Substitutions in an antibody against a ClTI-1-like trypsin inhibitor

The starting design was an antibody Fv that sat on its target, a ClTI-1-like trypsin inhibitor from Syngnathinae, mainly through the third heavy-chain hypervariable loop (CDR-H3). Structures and binding effects were all computed, and none was measured. Residues are numbered sequentially along each chain.

Target: MKLLVLFTSILLLAVTTQQVGAQSPGNEIEPACENYGTFCPKILNPVCGSDGQTYDNECILCQINGLKNTHVKVAHKGMCDP

Starting design: VH: QVQLQESGPGLVKPSETLSLTCTVSGGFIGYENDYWGWIRQPPGKGLEWIGSILYSEPTKYNPSLKSRVTISVDTSKNQFSLKMNSMTAADTAVYYCARALDFTTTPEDDGPPQIFNYWGQGTLVTVSS VL: QSALTQPPSVSGAPGQRVAISCTGSSANIGAGDSFHWYQQLPRTAPKLLIYGGDNRQSGVPDRFSGSQSGTSASLVITGLQPEDEADYFCQSRDEKDALVVFGTGTKVTVL

Structure prediction before any mutation:
């Protein structure tokens, strides 16, 4: 029951995203997390994550991905739209 | 769109306590990354930050005012409040409530950046004997 | 009360460039902290213009720009317009205790 529902939900999402015509979902960019050490600078250079959240800078986005075991990408530079 | 409106008395006697309330509409106070702040401006002068509250975190205060200021939140009414004890003529000012930009950051002593994008219209509080 | 000093006033004719400095001391304002700028039209609440040194808030014309270095920042207005006549405040933080510190303010007059 759980597995069947997850499979059908995934298939529906995949079909709807293709049919909605997001021809270039590759606008999202993998953050360059390998360039950052243990600590992030305090500089505010915001990026909008693929999750719709604004991060202080790319380093912070990378750090939060590690802490929460998530894979948020960079949707664009600057703050997310309201 | 988020809207903020200050309410409270416009006249306070010296040595008494100011009590102001900011009512928020078009948004919810209880989100964990949003600072809600009080800022004041004496007539013809500059801006002074009083303090800010991040829901569920300890309130942050301007050290010069901390001993006589309390900021609190009532999420059931979607309001946050300012109490300032021992008012004097020097406390006559326009008082603004404001909401900071929403940043997701790591847990730190300082919290998210406090950059105020949404402001109430301000309310003049006069301290007069 | 402010550790952030701005010139009290600057002026320019329409179309000219004006610059507003915001100067902190290294003893009070942490190096690497961000600076933000607000515009305040007469009898109105402040409006955010620039955050994080050089990021324009949505709806702010590109004739407004910001920069920062060390404990100082600058706001530049090019193509000065009559509606730019206002008070301008920088913001940063004190290295010790104050998380929000506003500059002393600058009145821009359009001649």
């Amino acid at each position: 029951m759980k597995l069947l529902v997850l499979f059908t939900s995934i298939l529906l999402l995949a079909v709807t995203t293709q049919q909605v015509g997001a021809q270039s979902p590759g606008n999202e960019i993998e953050p360059a997390c390998e360039n950052y050490g243990t600590f992030c600078p305090k500089i505010l250079n915001p990026v909008c994550g693929s999750d719709g959240q604004t991060y202080d800078n790319e380093c912070i986005l990378c750090q939060i991905n590690g802490l929460k075991n998530t894979h948020v990408k960079v949707a664009h530079k600057g703050m997310c739209d309201p | 769109q988020v809207q903020l409106q200050e309410s409270g008395p416009g006249l306070v006697k010296p040595s008494e306590t100011l009590s102001l309330t900011c009512t928020v509409s078009g948004g919810f106070i209880g989100y964990e990354n949003d600072y809600w702040g009080w800022i004041r401006q004496p007539p013809g002068k500059g801006l002074e930050w009083i303090g800010s509250i991040l829901y569920s975190e300890p309130t942050k205060y301007n050290p010069s005012l901390k001993s006589r200021v309390t900021i609190s939140v009532d999420t059931s009414k979607n309001q946050f409040s300012l109490k300032m004890n021992s008012m004097t003529a020097a406390d006559t000012a326009v008082y603004y409530c404001a909401r900071a930009l929403d940043f997701t950051t790591t847990p730190e002593d300082d919290g998210p950046p406090q950059i105020f994008n949404y402001w109430g219209q301000g309310t003049l509080v006069t301290v007069s004997s | 009360q402010s550790a952030l000093t701005q010139p009290p006033s600057v002026s320019g004719a329409p179309g000219q460039r004006v610059a507003i400095s915001c100067t902190g001391s290294s003893a009070n304002i942490g190096a690497g902290d961000s600076f933000h700028w607000y515009q305040q039209l007469p009898r109105t609440a402040p409006k955010l213009l620039i955050y994080g040194g050089d990021n324009r808030q949505s709806g702010v014309p590109d004739r407004f720009s910001g920069s920062q270095s060390g404990t100082s920042a600058s706001l530049v207005i090019t193509g000065l317009q009559p509606e730019d006549e206002a008070d301008y405040f920088c913001q940063s933080r004190d290295e010790k205790d104050a998380l929000v510190v506003f500059g002393t303010g600058t009145k821009v007059t359009v001649l």

Heavy-chain Phe103 lay against the target's Leu44, Pro46, Thr54 and Met79. Beside it, Thr104 paired backbone to backbone with the target strand at Thr54, and Thr106 reached a target helix. The light chain met the target's loops around Lys42, Leu44 and Met79. Each candidate was built from, and compared with, the best design so far, called the template.

The first candidate combined heavy-chain F103L with light-chain G32S, Y51V and N55M. Phe103 and Tyr51 had shared target Pro46 and Met79, while Gly32 and Asn55 only grazed the target. The modelled interface deteriorated, and no reliable pose emerged. Losing both aromatic rings may have left this nonpolar patch poorly covered.

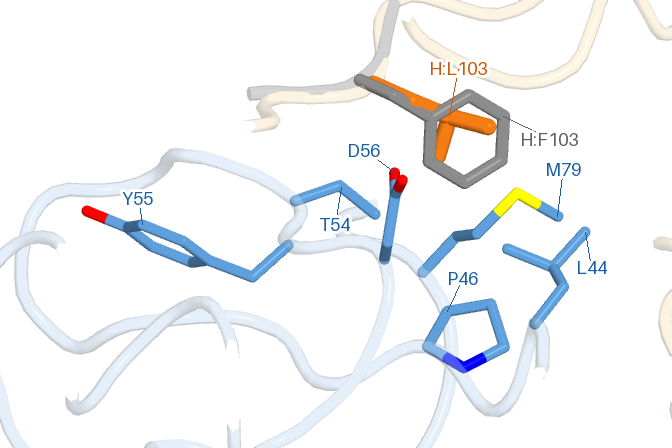
Heavy-chain F103L near target Leu44, Pro46 and Met79, with the old side chain gray, the new one orange and target residues blue. Only one of the repeated predictions is pictured each time, with dashes for its possible hydrogen bonds; the description keeps to bonds found in a majority of the models.

Heavy-chain L101R replaced a leucine that rested on target Met79. With this substitution alone, the modelled interface deteriorated sharply. The antibody could not be placed with confidence, probably because a long, charged side chain is a poor partner for methionine.

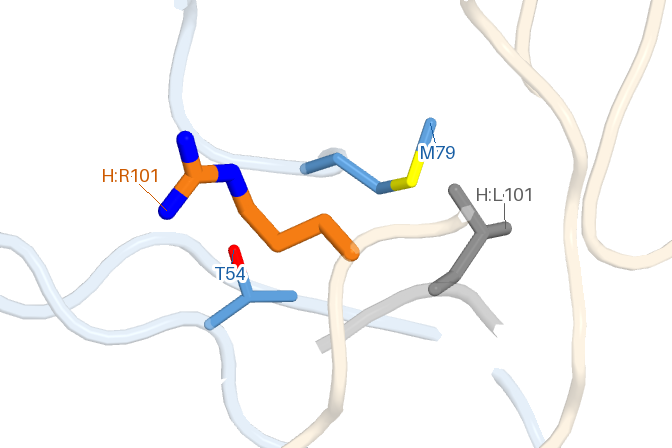
Heavy-chain L101R near target Thr54 and Met79.

Heavy-chain L101F changed the same leucine, alongside light-chain G32A and G52P at glycines that brushed the target's Lys42 to Leu44 stretch. The modelled interface deteriorated, leaving the pose uncertain. Phenylalanine is nonpolar but may have been too bulky, or either glycine may have been needed for its flexibility.

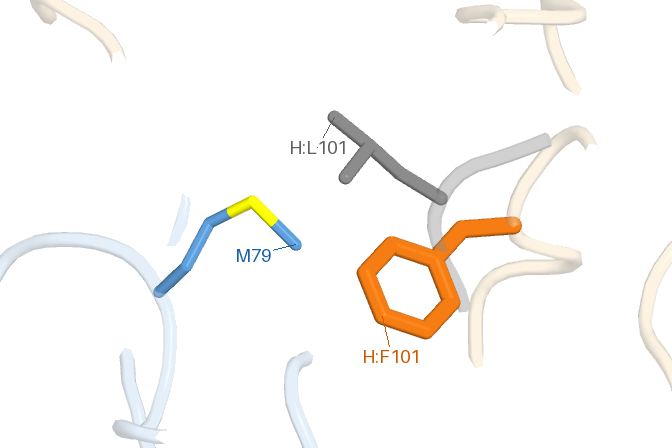
Heavy-chain L101F near target Met79, overlaid on the template's pose.

Next came heavy-chain F103W and T104V with light-chain Y51F and G52L. These altered both rings on target Pro46, the glycine near target Leu44, and a threonine hydrogen-bonded to target Gln53. A large deterioration of the modelled interface followed, with no dependable pose. Tryptophan and leucine may have crowded a closely fitted surface.

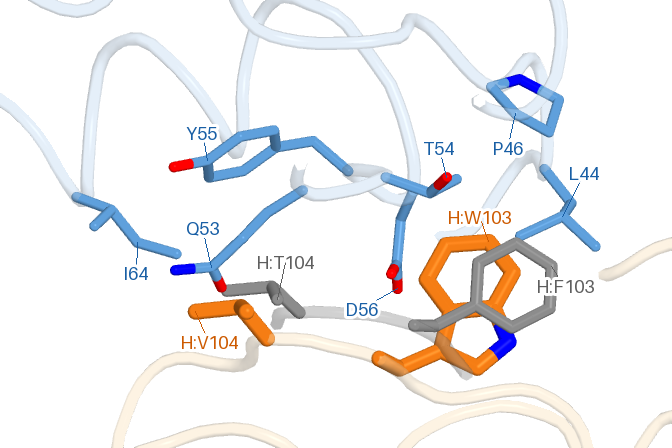
Heavy-chain F103W and T104V near target Pro46, Gln53 and Tyr55, overlaid on the template's pose.

Heavy-chain L101V, F103G and T104S shortened side chains that together covered target Met79, Pro46 and Tyr55. The modelled interface deteriorated greatly, and the pose became unreliable. So much lost nonpolar surface probably left the loop little to pack with.

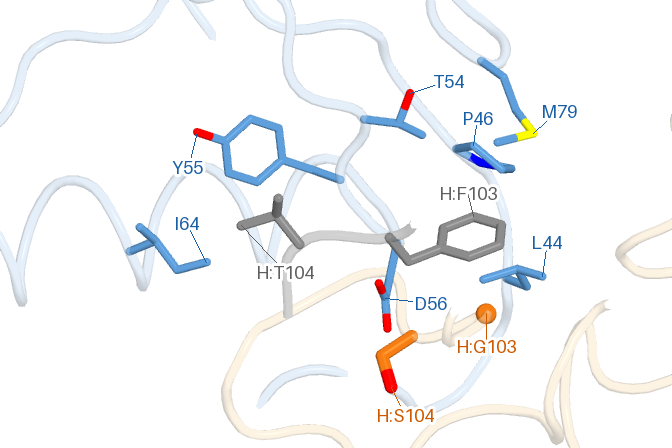
Heavy-chain T104S and F103G near target Pro46, Tyr55 and Met79, overlaid on the template's pose.

Another candidate carried heavy-chain T105S and I115V with light-chain A31D. Thr105 had hydrogen-bonded to target Asp56, Ile115 had skimmed target Leu44, and Ala31 had no steady contact. The modelled interface improved, and this became the template. Ser105 kept the hydrogen bond, Val115 still skimmed Leu44, and light-chain Asp33 now packed against target Lys42. Asp31 made no lasting contact, though its charge may have suited that lysine.

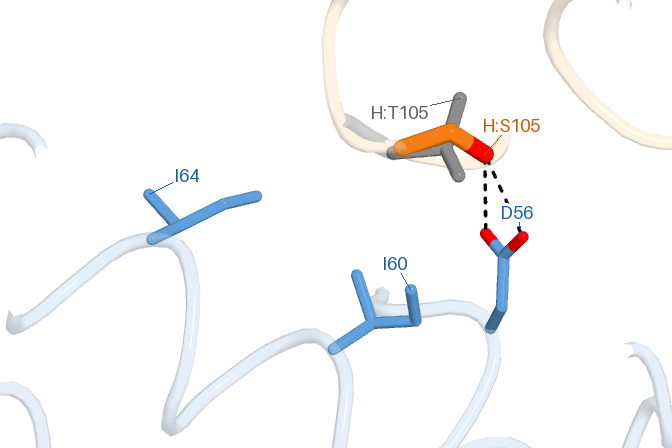
Heavy-chain T105S near target Asp56, Ile60 and Ile64.

Heavy-chain E32S changed a CDR-H1 glutamate that had no steady partner on the target. The modelled interface deteriorated. Serine found no partner either, and light-chain Asp33 lost its packing on target Lys42, an indirect effect that the contacts did not explain.

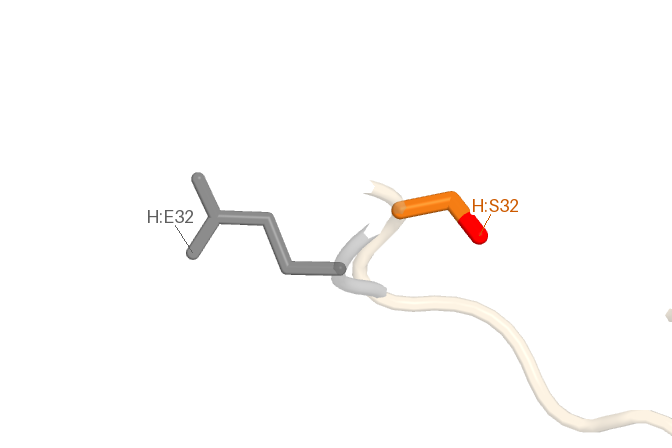
Heavy-chain E32S, with no target residue close enough to draw.

Heavy-chain F103K and T104N were then joined by light-chain S34K. Besides the residues on target Pro46 and Tyr55, this changed a serine hydrogen-bonded to the backbone of target Leu44. The result was a severe deterioration of the modelled interface, without a credible pose. Lysines were probably unwelcome on nonpolar surface near the target's own Lys42.

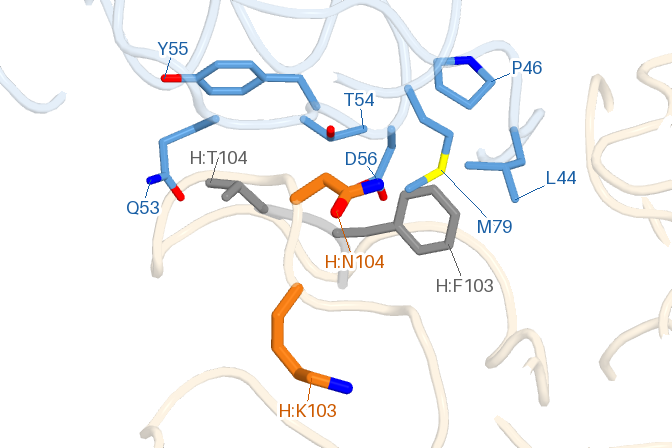
Heavy-chain T104N and F103K near target Leu44, Pro46 and Tyr55, overlaid on the template's pose.

Heavy-chain E32S returned with T104I and T106G in the same chain. Thr104 had held the target strand, and Thr106 had packed on target Ile60, Gln63 and Ile64. Here the modelled interface improved, and all three substitutions entered the template. Ile104 gave up the hydrogen bond to Gln53 but packed on Thr54 and Tyr55, and its backbone pairing extended to Asp56. Gly106 only grazed the helix. Since E32S alone had been unfavorable, the gain probably arose in CDR-H3, where isoleucine suits a strand and glycine may have let the loop settle.

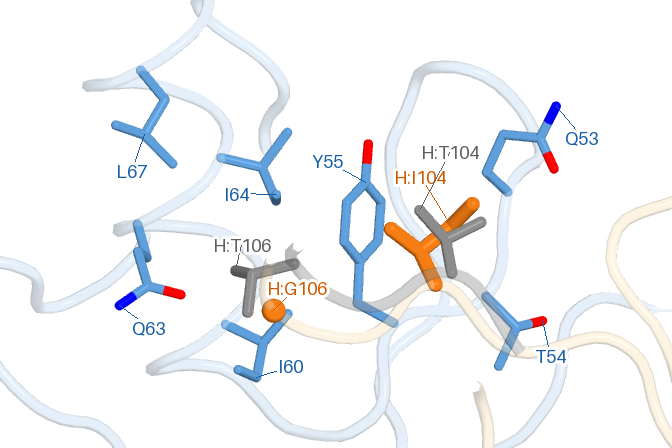
Heavy-chain T104I and T106G near target Thr54, Tyr55, Ile60 and Gln63.

Heavy-chain P107D was tested with light-chain G32F, G52S and E95D. Pro107 had rested on target Leu67, Glu95 had formed a salt bridge with target Lys42, and both glycines lay at the rim. The modelled interface deteriorated markedly, and no pose could be trusted. Aspartate may have been too polar at 107 or too short at 95.

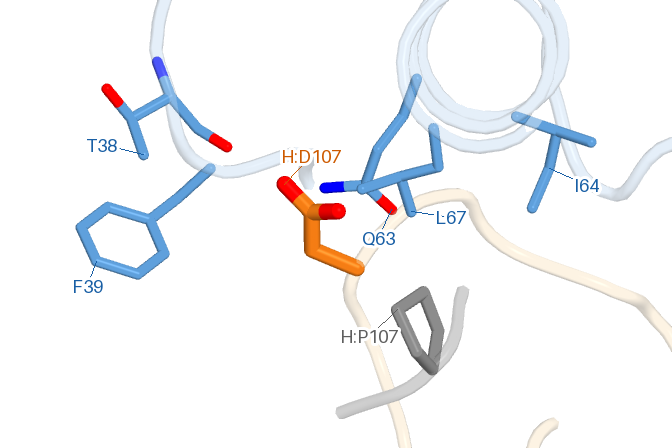
Heavy-chain P107D near target Ile64 and Leu67, overlaid on the template's pose.

Heavy-chain G106R put a long side chain where glycine had just reached target Ile60 and Gln63. The modelled interface deteriorated, even though Arg106 packed on Ile60 and hydrogen-bonded to the backbone of target Cys40. The added contacts may not have repaid the cost of fitting a bulky, charged residue against the helix.

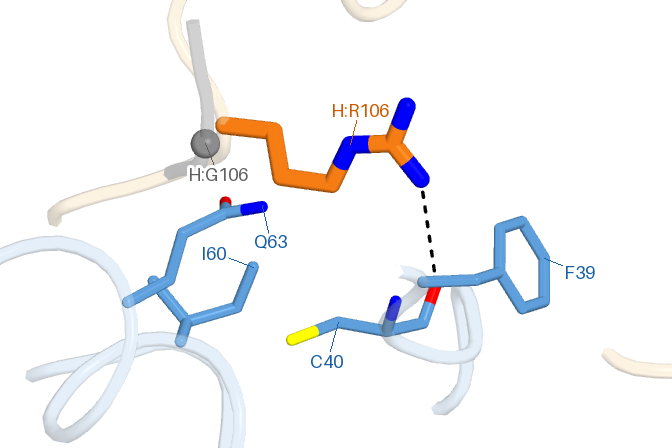
Heavy-chain G106R near target Cys40, Ile60 and Gln63.

Heavy-chain D102K reversed the charge of a residue in slight contact with target Thr54 and Met79. The modelled interface improved, so the template took on Lys102. The lysine itself only brushed Thr54, but heavy-chain Arg99 gained a salt bridge with target Asp81, and heavy-chain Asp109 no longer lay close to target Asp56. Packing along the loop also shifted, with gains and losses. A less acidic loop probably suited these target aspartates.

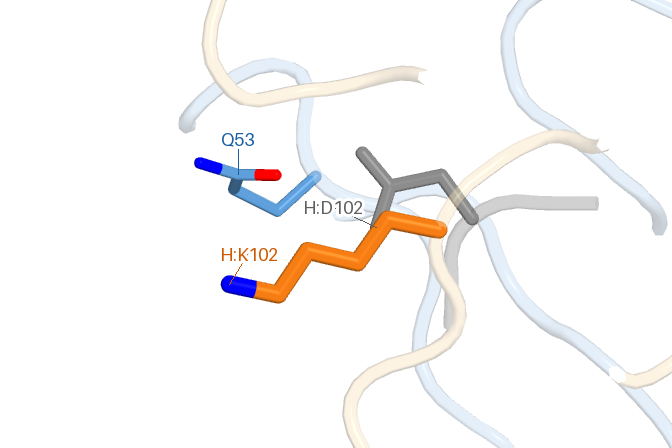
Heavy-chain D102K near target Gln53.

Heavy-chain F28S was combined with light-chain G30E, G32E and D33N. Phe28 and Gly30 had no steady contacts, while Gly32 and Asp33 lightly touched target Lys42. The modelled interface improved, and all four were carried forward. Glu30 formed a salt bridge with Lys42 and Asn33 hydrogen-bonded to it, whereas Glu32 stayed marginal and Ser28 made no steady contact. Better partners for the lysine were the likely cause, though no substitution was tested alone.

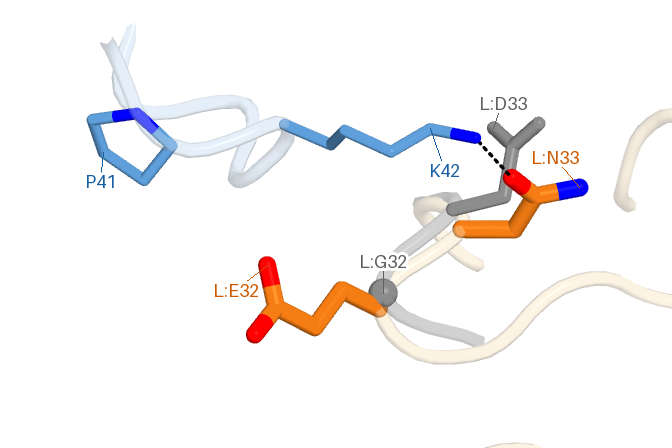
Light-chain G32E and D33N near target Pro41 and Lys42.

The next candidate had heavy-chain S105R and N117H with light-chain Y51E and D54S. Ser105 had hydrogen-bonded to target Asp56 and Asn117 to the backbone of target Asp81. Tyr51 had covered target Pro46 and Met79, and Asp54 had no steady partner. The modelled interface deteriorated steeply. Arg105 merely packed against Asp56, the other new residues made no lasting contact, and heavy-chain Arg99 lost its hold on Asp81. Any of these losses could have contributed.

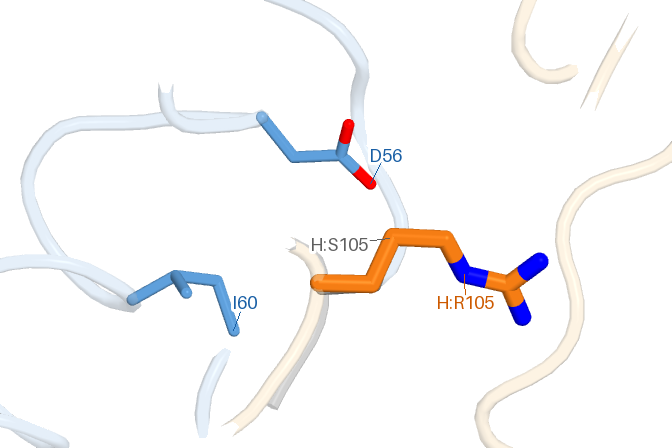
Heavy-chain S105R near target Asp56 and Ile60.

Light-chain D54I revisited that unpartnered aspartate by itself. The modelled interface was essentially unchanged, and the template was kept. Ile54 also lacked steady contacts. Heavy-chain Tyr118 traded packing on target Pro82 for a hydrogen bond to Asp81, and light-chain Glu30 lost its salt bridge. Position 54 seemed to matter little.

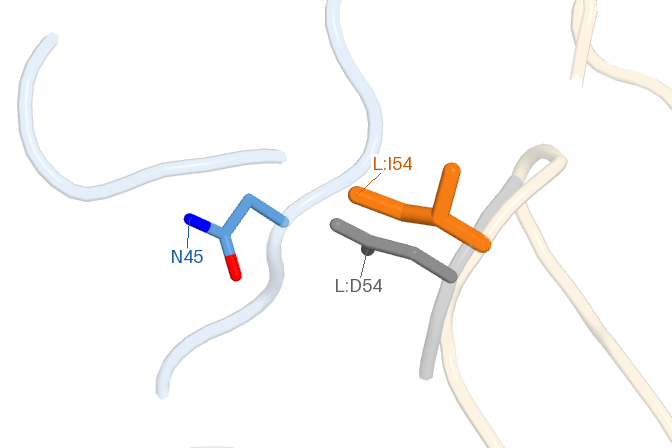
Light-chain D54I near target Asn45.

Heavy-chain I104R, S105G and P107I replaced the residues on the target's Tyr55, Asp56, and Ile64 and Leu67, respectively. The modelled interface suffered a large deterioration, with no convincing pose. Losing the hydroxyl, the proline's rigidity and the isoleucine's packing together may have unseated the loop.

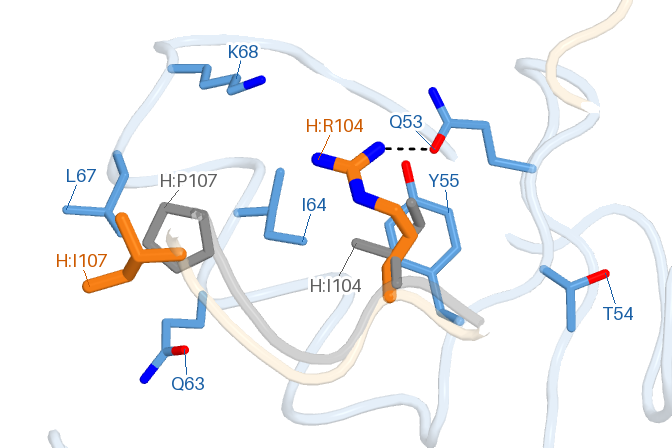
Heavy-chain I104R and P107I near target Tyr55, Ile64 and Leu67.

Heavy-chain L101G, S105F, P107D and Q114R changed residues touching target Met79, Asp56, the helix and Leu44, respectively. The modelled interface deteriorated heavily, and the pose was left unresolved. A ring facing aspartate and charges facing leucines were plausible mismatches.

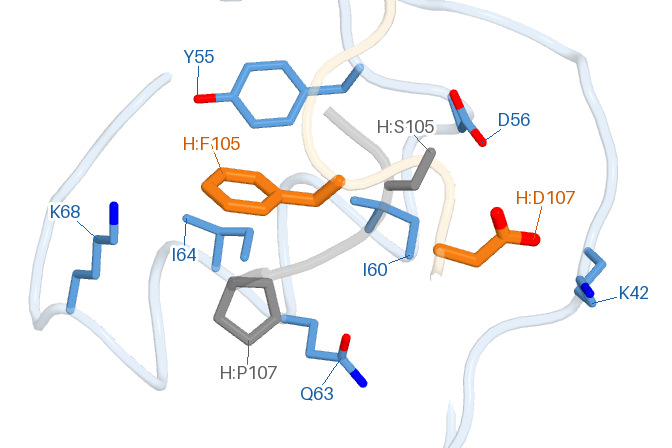
Heavy-chain S105F and P107D near target Asp56 and Ile64.

Heavy-chain F103G, S105N and G106S were paired with light-chain Y51P. This removed both rings from target Pro46 and Met79 and altered the residues facing target Asp56 and Ile60. The modelled interface deteriorated drastically, yielding no trustworthy pose. Uncovering the nonpolar patch was a likely contributor.

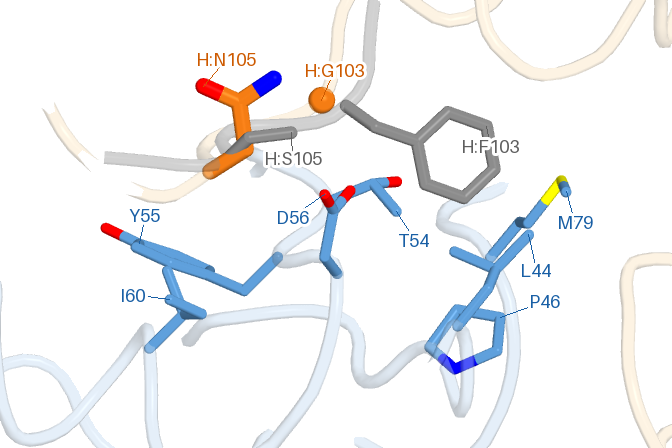
Heavy-chain F103G and S105N near target Pro46, Asp56 and Met79.

The best design overall carried heavy-chain F28S, E32S, D102K, T104I, T105S, T106G and I115V, with light-chain G30E, A31D, G32E and D33N. Its interface was confidently predicted and greatly improved over the starting model.

Final design: VH: QVQLQESGPGLVKPSETLSLTCTVSGGSIGYSNDYWGWIRQPPGKGLEWIGSILYSEPTKYNPSLKSRVTISVDTSKNQFSLKMNSMTAADTAVYYCARALKFISGPEDDGPPQVFNYWGQGTLVTVSS VL: QSALTQPPSVSGAPGQRVAISCTGSSANIEDENSFHWYQQLPRTAPKLLIYGGDNRQSGVPDRFSGSQSGTSASLVITGLQPEDEADYFCQSRDEKDALVVFGTGTKVTVL

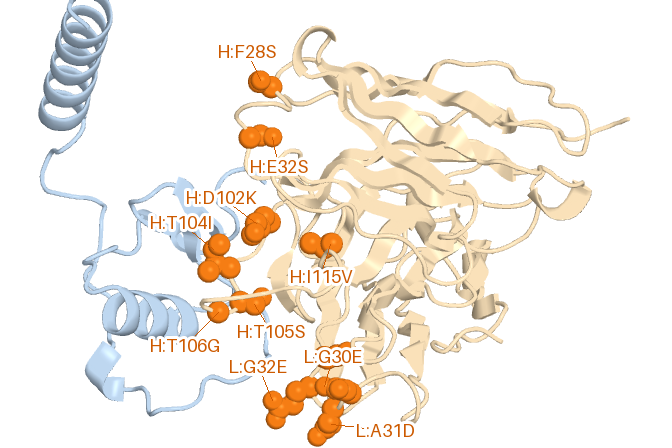
The final complex, with the target pale blue, the antibody pale orange and the substituted side chains as orange spheres.

The predictions favored nonpolar cover for the target's Leu44, Pro46 and Met79, supplied by heavy-chain Leu101 and Phe103 and light-chain Tyr51. Every candidate altering these fared worse, although only L101R was tested alone. Along the target strand and helix, they favored heavy-chain isoleucine at 104 with backbone pairing, a small hydroxyl at 105 for target Asp56, glycine over arginine at 106, and proline at 107.

Around this core, the predictions favored complementary polar groups: light-chain Glu30, Asn33 and Glu95 for target Lys42, heavy-chain Arg99 and Asn117 for target Asp81, and lysine over aspartate at heavy-chain 102. They argued against putting charge on the nonpolar patch, removing its aromatic cover, or adding bulk at heavy-chain 105 and 106.